# Substitutions in a minibinder against a Lysobacter HPt domain-containing protein

The target is an HPt domain-containing protein from Lysobacter antibioticus.

Target sequence: MTVHFPELARLLKNDQHKVRRVVWEFYRSAIKDLHRLEQAAAANEWPTVRALAWRIQVSCLQVGEHEAAEAAAGLSRAAGECFADAFRQWRPRIVQTLDRAEEFVGRGIAERKSPPDSVGVGSVRH

Starting binder sequence: SKDFEALIEILKYAVKVSVELQDADDKEKKKIAKKAKKEFKKKVKKLKSDQFGKARDLLKKFEASSDLDELKNIVYDIGRQALLDLADS

A model of the two together, with the target as the first chain:
């Protein structure tokens, strides 16, 4: 509830700026991989689904989100067989981790007041 | 900042390689591994600080390995170490 990435925070000695930076990078990669996984499943590209599930699993493990990592591993194993049922079973754990990541990053932005968008710059668009 | 950007590149590349090695057949895994060795060598040269010894060691092991399963595991470890080093830079 108040601690979004406890293992990552512990590793970074509670440096919230570094944790937020890493969590934001995790969120961007994992949400992108999840969307690609859904597209591949709709296209019946099961080896690709398996590869993307593995990518999500690795990302989750690196930030200490073990339940989400197990869910991603479950998706990898289920690619091709009854994937829709496995997706319904495992997706909520991955989404829960991604929701926490989004909330954690969003709270940091809201707490600092929303500054004007950078105008005419090649800044990273998040 | 140079080291920070290099670590981000290493992390993202390691994640990509880990997934690709999992999916590929042996012929394609060899191709991916050869490319990854070349690319990791380039990216490690961008790291200027000596504090990234562990990441450098993993990249050396990756370059020296010819075992496709070992290469997959090392790339997984490289991604993990890059994430930790990111927090240190």
């Amino acid at each position: 509830m108040t601690v979004h990435f406890p293992e990552l925070a512990r590793l970074l000695k509670n440096d919230q700026h570094k944790v937020r930076r890493v969590v934001w990078e995790f969120y961007r990669s994992a949400i992108k991989d999840l969307h690609r996984l859904e597209q591949a499943a709709a296209a019946n590209e099961w080896p690709t689904v398996r590869a993307l599930a593995w990518r999500i699993q690795v990302s989750c493990l690196q930030v200490g989100e073990h339940e989400a990592a197990e869910a991603a591993a479950g998706l990898s194993r289920a690619a091709g067989e009854c994937f829709a049922d496995a997706f319904r079973q495992w997706r909520p754990r991955i989404v829960q981790t991604l929701d926490r990541a989004e909330e954690f990053v969003g709270r940091g932005i809201a707490e600092r007041k929303s500054p004007p968008d950078s105008v005419g710059v090649g800044s990273v668009r998040h | 900042s140079k080291d920070f950007e290099a670590l981000i590149e290493i992390l993202k590349y390691a994640v990509k390689v880990s997934v690709e090695l999992q999916d590929a057949d042996d012929k394609e895994k060899k191709k991916i591994a050869k490319k990854a060795k070349k690319e990791f060598k380039k990216k490690v040269k961008k790291l200027k600080s000596d504090q990234f010894g562990k990441a450098r060691d993993l990249l050396k092991k990756f370059e020296a390995s010819s075992d496709l399963d070992e290469l997959k595991n090392i790339v997984y470890d490289i991604g993990r170490q890059a994430l930790l080093d990111l927090a240190d830079s």

All structures here are predicted, and each binding outcome is computed from their interfaces rather than measured.

1. The first variant changes the binder from F to K at position 4, V to I at 15, A to F at 33 and Y to H at 76. Originally, F4 rests on target R21, V15 grazes the surface around target V58, A33 has no steady contact, and Y76 covers target W54, V58 and L61. In silico, the set should leave affinity about the same, and it is not kept. The binder shifts, and of the four residues only H76 holds a contact, with target V58.

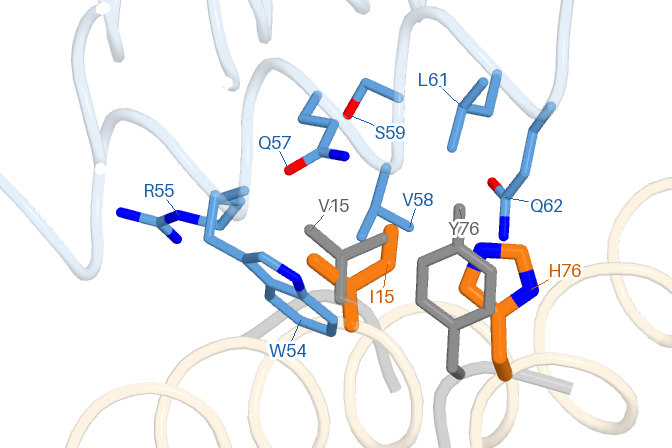
Y to H at position 76 and V to I at 15, with old side chains gray, new ones orange, and target residues including W54, V58 and L61 blue. Only one of the repeated predictions is pictured each time, with dashes for its possible hydrogen bonds; the text goes by what most predictions agree on, which may be fewer bonds.

2. Y to F at position 76 removes the hydroxyl from the ring lying against target W54, V58 and L61. The substitution seems to leave predicted affinity intact, and the parent sequence stands. F76 touches only target V58, suggesting that the other contacts add little in this setting.

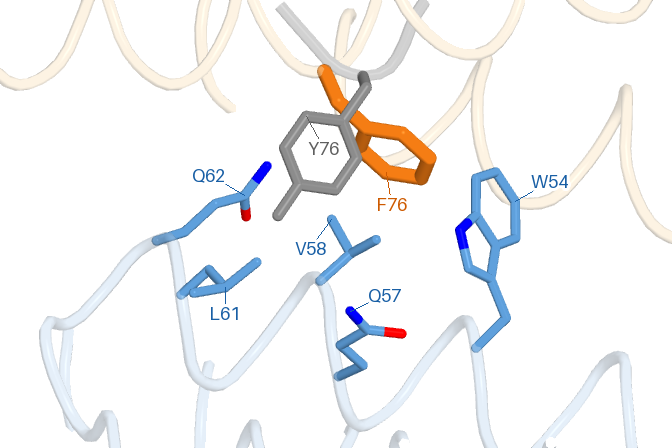
Y to F at position 76, beside target W54, V58 and L61.

3. V to L at position 19 lengthens a helix 1 side chain that meets target W54 and R55. Modelled binding resembles that of the parent sequence, so V19 stays. Leucine keeps both partners and binder Y76 reaches target Q62, but the extra carbon apparently earns little.

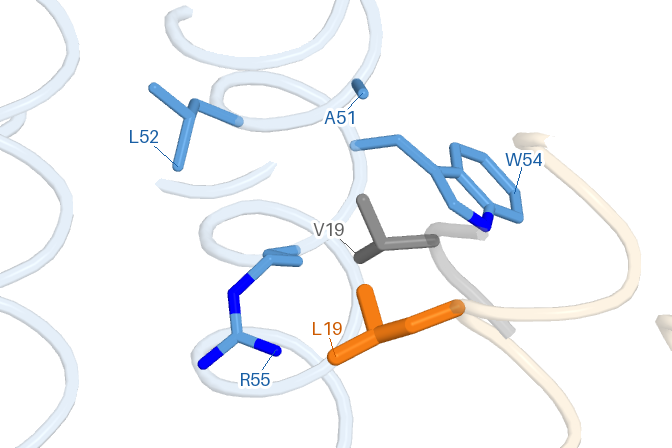
V to L at position 19, near target W54 and R55.

4. This variant combines F to E at position 4, K to E at 16, L to M at 84 and A to D at 87. Beforehand, F4 touches target R21, K16 has no steady partner, L84 meets target L11, and A87 contacts target L12 and K18. The variant is expected to bind far more strongly and becomes the parent sequence. E16 and D87 form salt bridges with target R55 and K13 respectively, M84 stays on target L11, and E4 only brushes the target. Binder E5 now pairs with target R21, while binder I8 settles against target R21 and E25. Better charge matching probably helps, though no single substitution can take the credit.

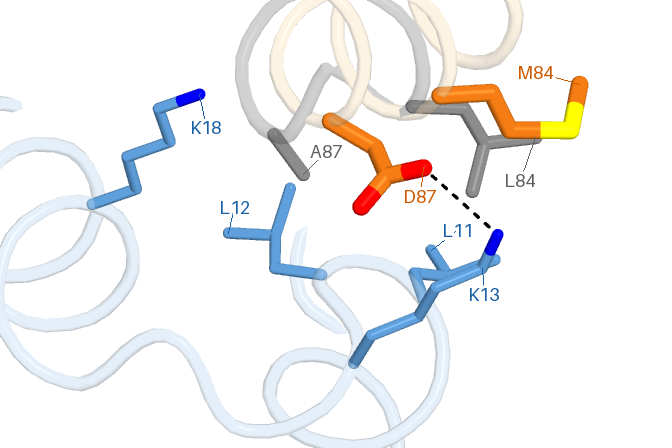
A to D at position 87 and L to M at 84, near target L11 and K13, with the old binder laid onto the new pose.

5. R to Y at position 80 replaces a helix 4 arginine that forms a salt bridge with target E7 and hydrogen bonds with target Q62. In silico, this should lower affinity sharply, and R80 stays. No reliable binding arrangement emerges, plausibly because tyrosine lacks arginine's charge and flexible reach.

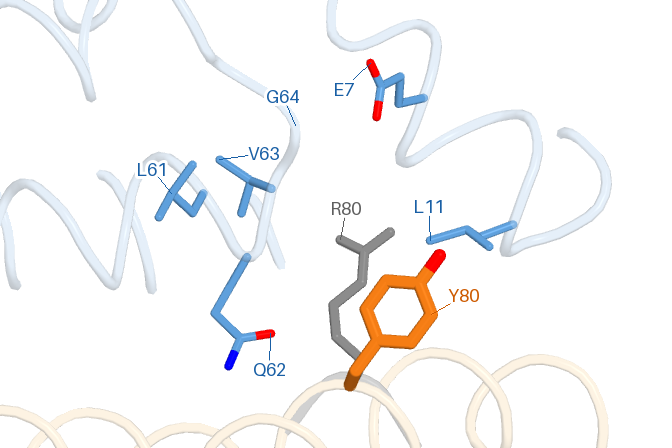
R to Y at position 80, with target E7, L61 and Q62.

6. The substitutions are I to K at position 8, V to K at 19, Y to H at 76 and D to A at 87. On the target, I8 touches R21 and E25, V19 touches A51, W54 and R55, Y76 engages L61 and Q62, and D87 pairs with K13. The combination seems to diminish predicted affinity greatly and is dropped. The binder shifts: H76 moves to target W54 and V58, A87 meets target L11 and L12, and binder E5 and K12 lose their salt bridges. K8 lies near target R21 and K19 skims target R55, so charge repulsion may contribute.

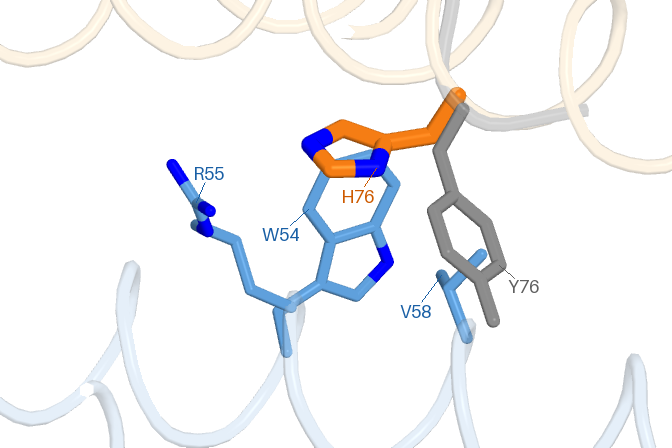
Y to H at position 76, near target W54 and V58, with the old binder laid onto the new pose.

7. L to F at position 83 enlarges a residue nestled among target L8, L11 and V22. Computed binding trails that of the parent sequence by a wide margin, so L83 remains. The variant cannot be placed with confidence; the rigid ring may be too bulky for this hydrophobic patch.

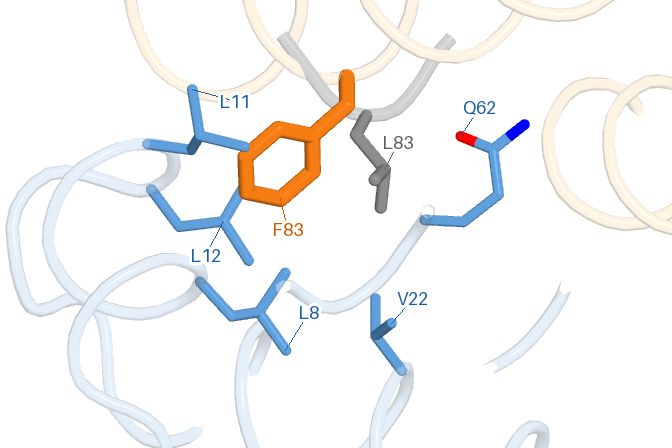
L to F at position 83, overlaid on the parent pose beside target L8, L11 and V22.

8. This variant carries Y to Q at position 76, G to R at 79, D to E at 87 and S to A at 89. Y76 engages target L61 and Q62, G79 grazes that same glutamine, D87 pairs with target K13, and S89 has a backbone hydrogen bond to target K18. Much weaker binding is expected, and none of the four is kept. The bound arrangement is uncertain. Arginine might crowd the space beside target Q62, but its effect is not isolated.

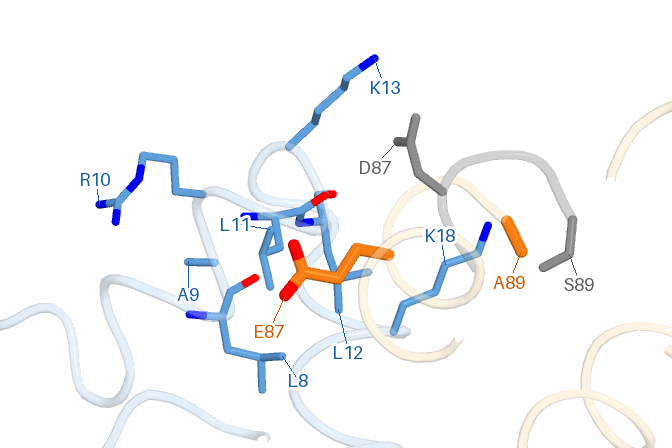
D to E at position 87 and S to A at 89, overlaid on the parent pose near target K13 and K18.

9. I to A at position 8 shortens the side chain lying across target R21 and E25. In silico, affinity should fall steeply, so I8 is retained. No dependable complex is predicted, suggesting that isoleucine supplies important packing against the carbon stems of these charged residues.

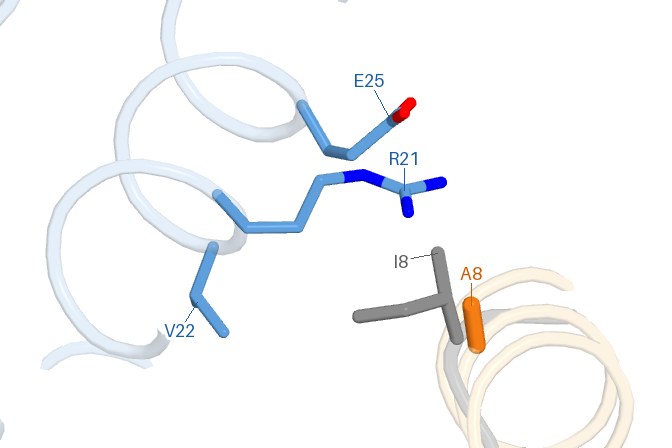
I to A at position 8, overlaid on the parent pose by target R21, V22 and E25.

10. Y to F at position 76 returns, with the tyrosine now resting on target L61 and Q62 and hydrogen bonding to the L61 backbone. The substitution seems to enhance predicted affinity and joins the parent sequence. F76 gives up that bond but keeps the packing and a backbone hydrogen bond to target Q62. Binder D23 gains contact with target W54, while binder S18 and R80 lose hydrogen bonds. These contacts do not readily explain the gain, but the contrast with variant 2 suggests that the ring's surroundings matter.

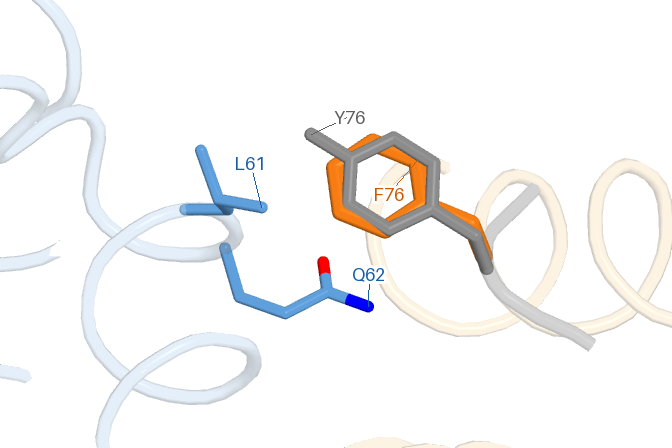
Y to F at position 76, against target L61 and Q62.

11. R to I at position 80 replaces the arginine that pairs with target E7 and leans on target L11 and Q62. Modelled binding falls far behind that of the parent sequence, which keeps R80. The variant has no trustworthy placement. Together with the tyrosine result, this implies that hydrophobic bulk cannot replace arginine's polar contacts.

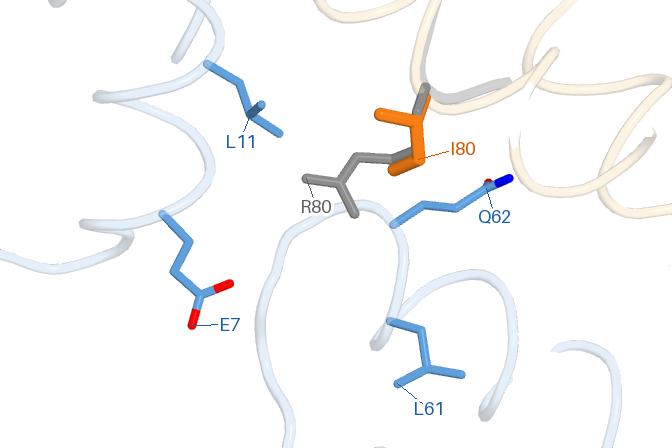
R to I at position 80, with target E7, L11 and Q62.

12. This variant makes V to Y at position 19, F to Y at 76, L to K at 83 and D to Q at 87. On the target, V19 touches R55, F76 meets L61 and Q62, L83 meets L8 and V22, and D87 pairs with K13. The variant is predicted to bind far more weakly and is set aside. Its position on the target is unresolved. Lysine in a hydrophobic patch is one plausible cause among several.

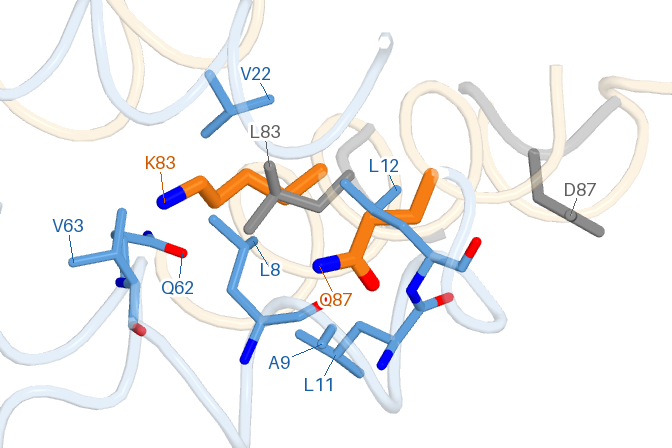
L to K at position 83 and D to Q at 87, overlaid on the parent pose near target L8, L12 and V22.

13. V to Y at position 15 puts an aromatic ring where valine touches target V58. In silico, this should lower affinity greatly, and V15 stays. No convincing complex forms in the prediction, perhaps because tyrosine cannot fit between the helices.

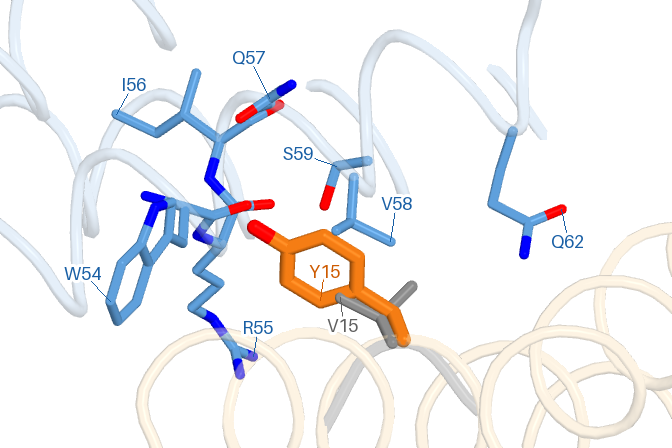
V to Y at position 15, overlaid on the parent pose by target R55, V58 and S59.

14. D to A at position 87 removes the carboxylate paired with target K13 and restores the starting residue. This seems to enhance computed affinity and is carried forward. A87 sits against target L12 and K13, with a backbone hydrogen bond to target K18, and binder D88 takes over the salt bridge. Binder S18 and R80 gain hydrogen bonds to target W54 and L61 respectively, though binder D23 leaves that tryptophan. Alanine probably improves packing while its neighbor preserves the charge pairing, so D87 may not have driven the gain in variant 4.

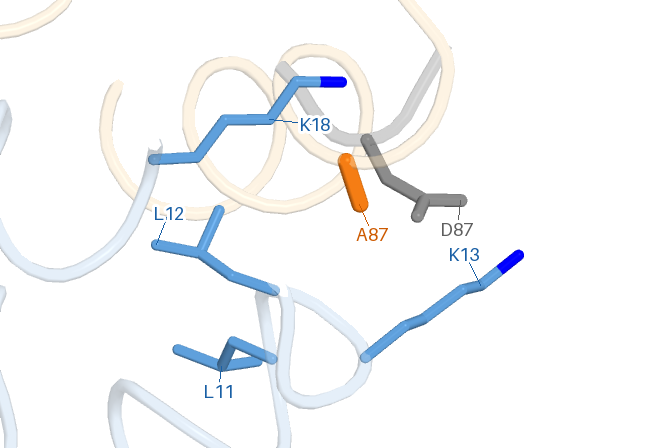
D to A at position 87, beside target L12, K13 and K18.

15. L to T at position 83 puts a smaller, more polar residue where leucine contacts target L8 and V22. Predicted binding is close to that of the parent sequence, which is unchanged. T83 meets target L11 and L12 instead, and binder R80 also reaches target L11. The site apparently tolerates shrinking better than enlargement.

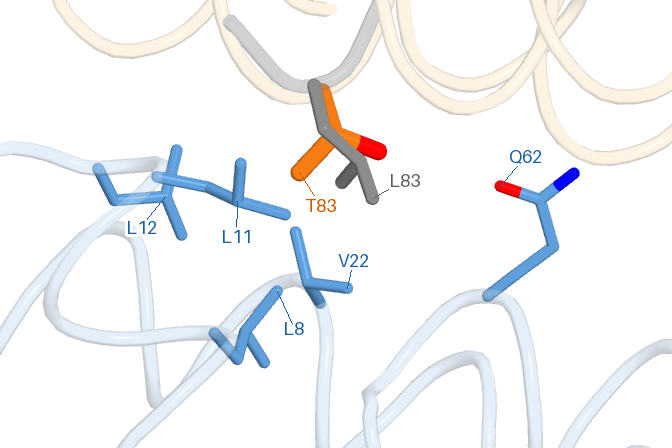
L to T at position 83, among target L8, L11, L12 and V22.

16. F to Q at position 76 exchanges the ring on target L61 and Q62 for a flexible amide. Weaker binding is expected, so F76 remains. Q76 finds no lasting contact, and binder R80 loses its hold on both target residues, although binder L11 gains a backbone hydrogen bond to target Q62. The ring may therefore help seat the arginine.

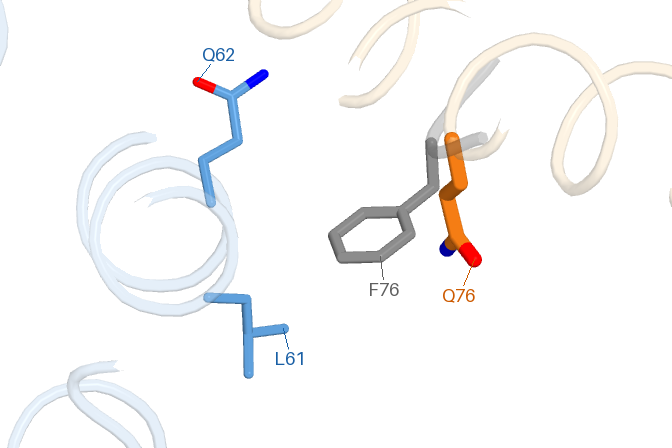
F to Q at position 76, beside target L61 and Q62.

17. V to I at position 15 adds a carbon to the side chain touching target V58. In silico, affinity should stay about the same, and the substitution is not adopted. I15 also reaches target S59 and Q62, so modest growth seems to fit without a clear benefit.

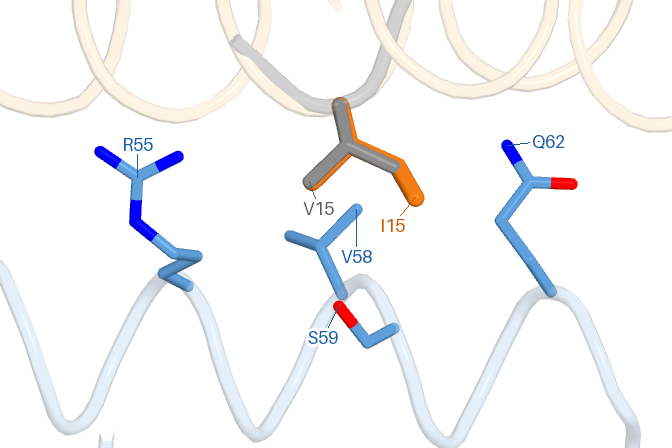
V to I at position 15, near target V58, S59 and Q62.

The best design overall is variant 14, predicted to bind far more strongly than the starting binder. It carries F to E at position 4, K to E at 16, Y to F at 76 and L to M at 84.

Final binder sequence: SKDEEALIEILKYAVEVSVELQDADDKEKKKIAKKAKKEFKKKVKKLKSDQFGKARDLLKKFEASSDLDELKNIVFDIGRQALMDLADS

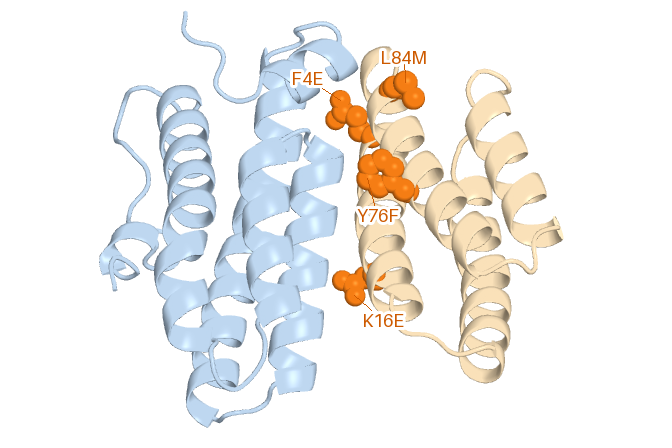
The final complex, with the target pale blue, the binder pale orange and side chains that differ from the start as orange spheres.

Along binder helix 1 and the following loop, the predictions favor aliphatic side chains bordered by complementary charges. I8 needs more bulk than alanine against target R21 and E25. Valine or isoleucine at position 15 suits target V58, and valine or leucine at 19 suits target W54 and R55. Binder E5, K12, E16 and D23 pair with target R21, E25, R55 and R50 respectively, though none is tested alone.

On helix 4, they favor phenylalanine at 76 against target L61 and Q62, and arginine at 80 reaching target E7 and Q62. Leucine or threonine at 83, methionine at 84 and alanine at 87 cover the target's leucine-rich patch, leaving binder D88 to pair with target K13. The predictions argue against aromatic rings at 15 or 83, glutamine at 76 and replacing R80. Lysines at 8, 19 and 83 also look unfavorable, but that evidence comes only from combined substitutions.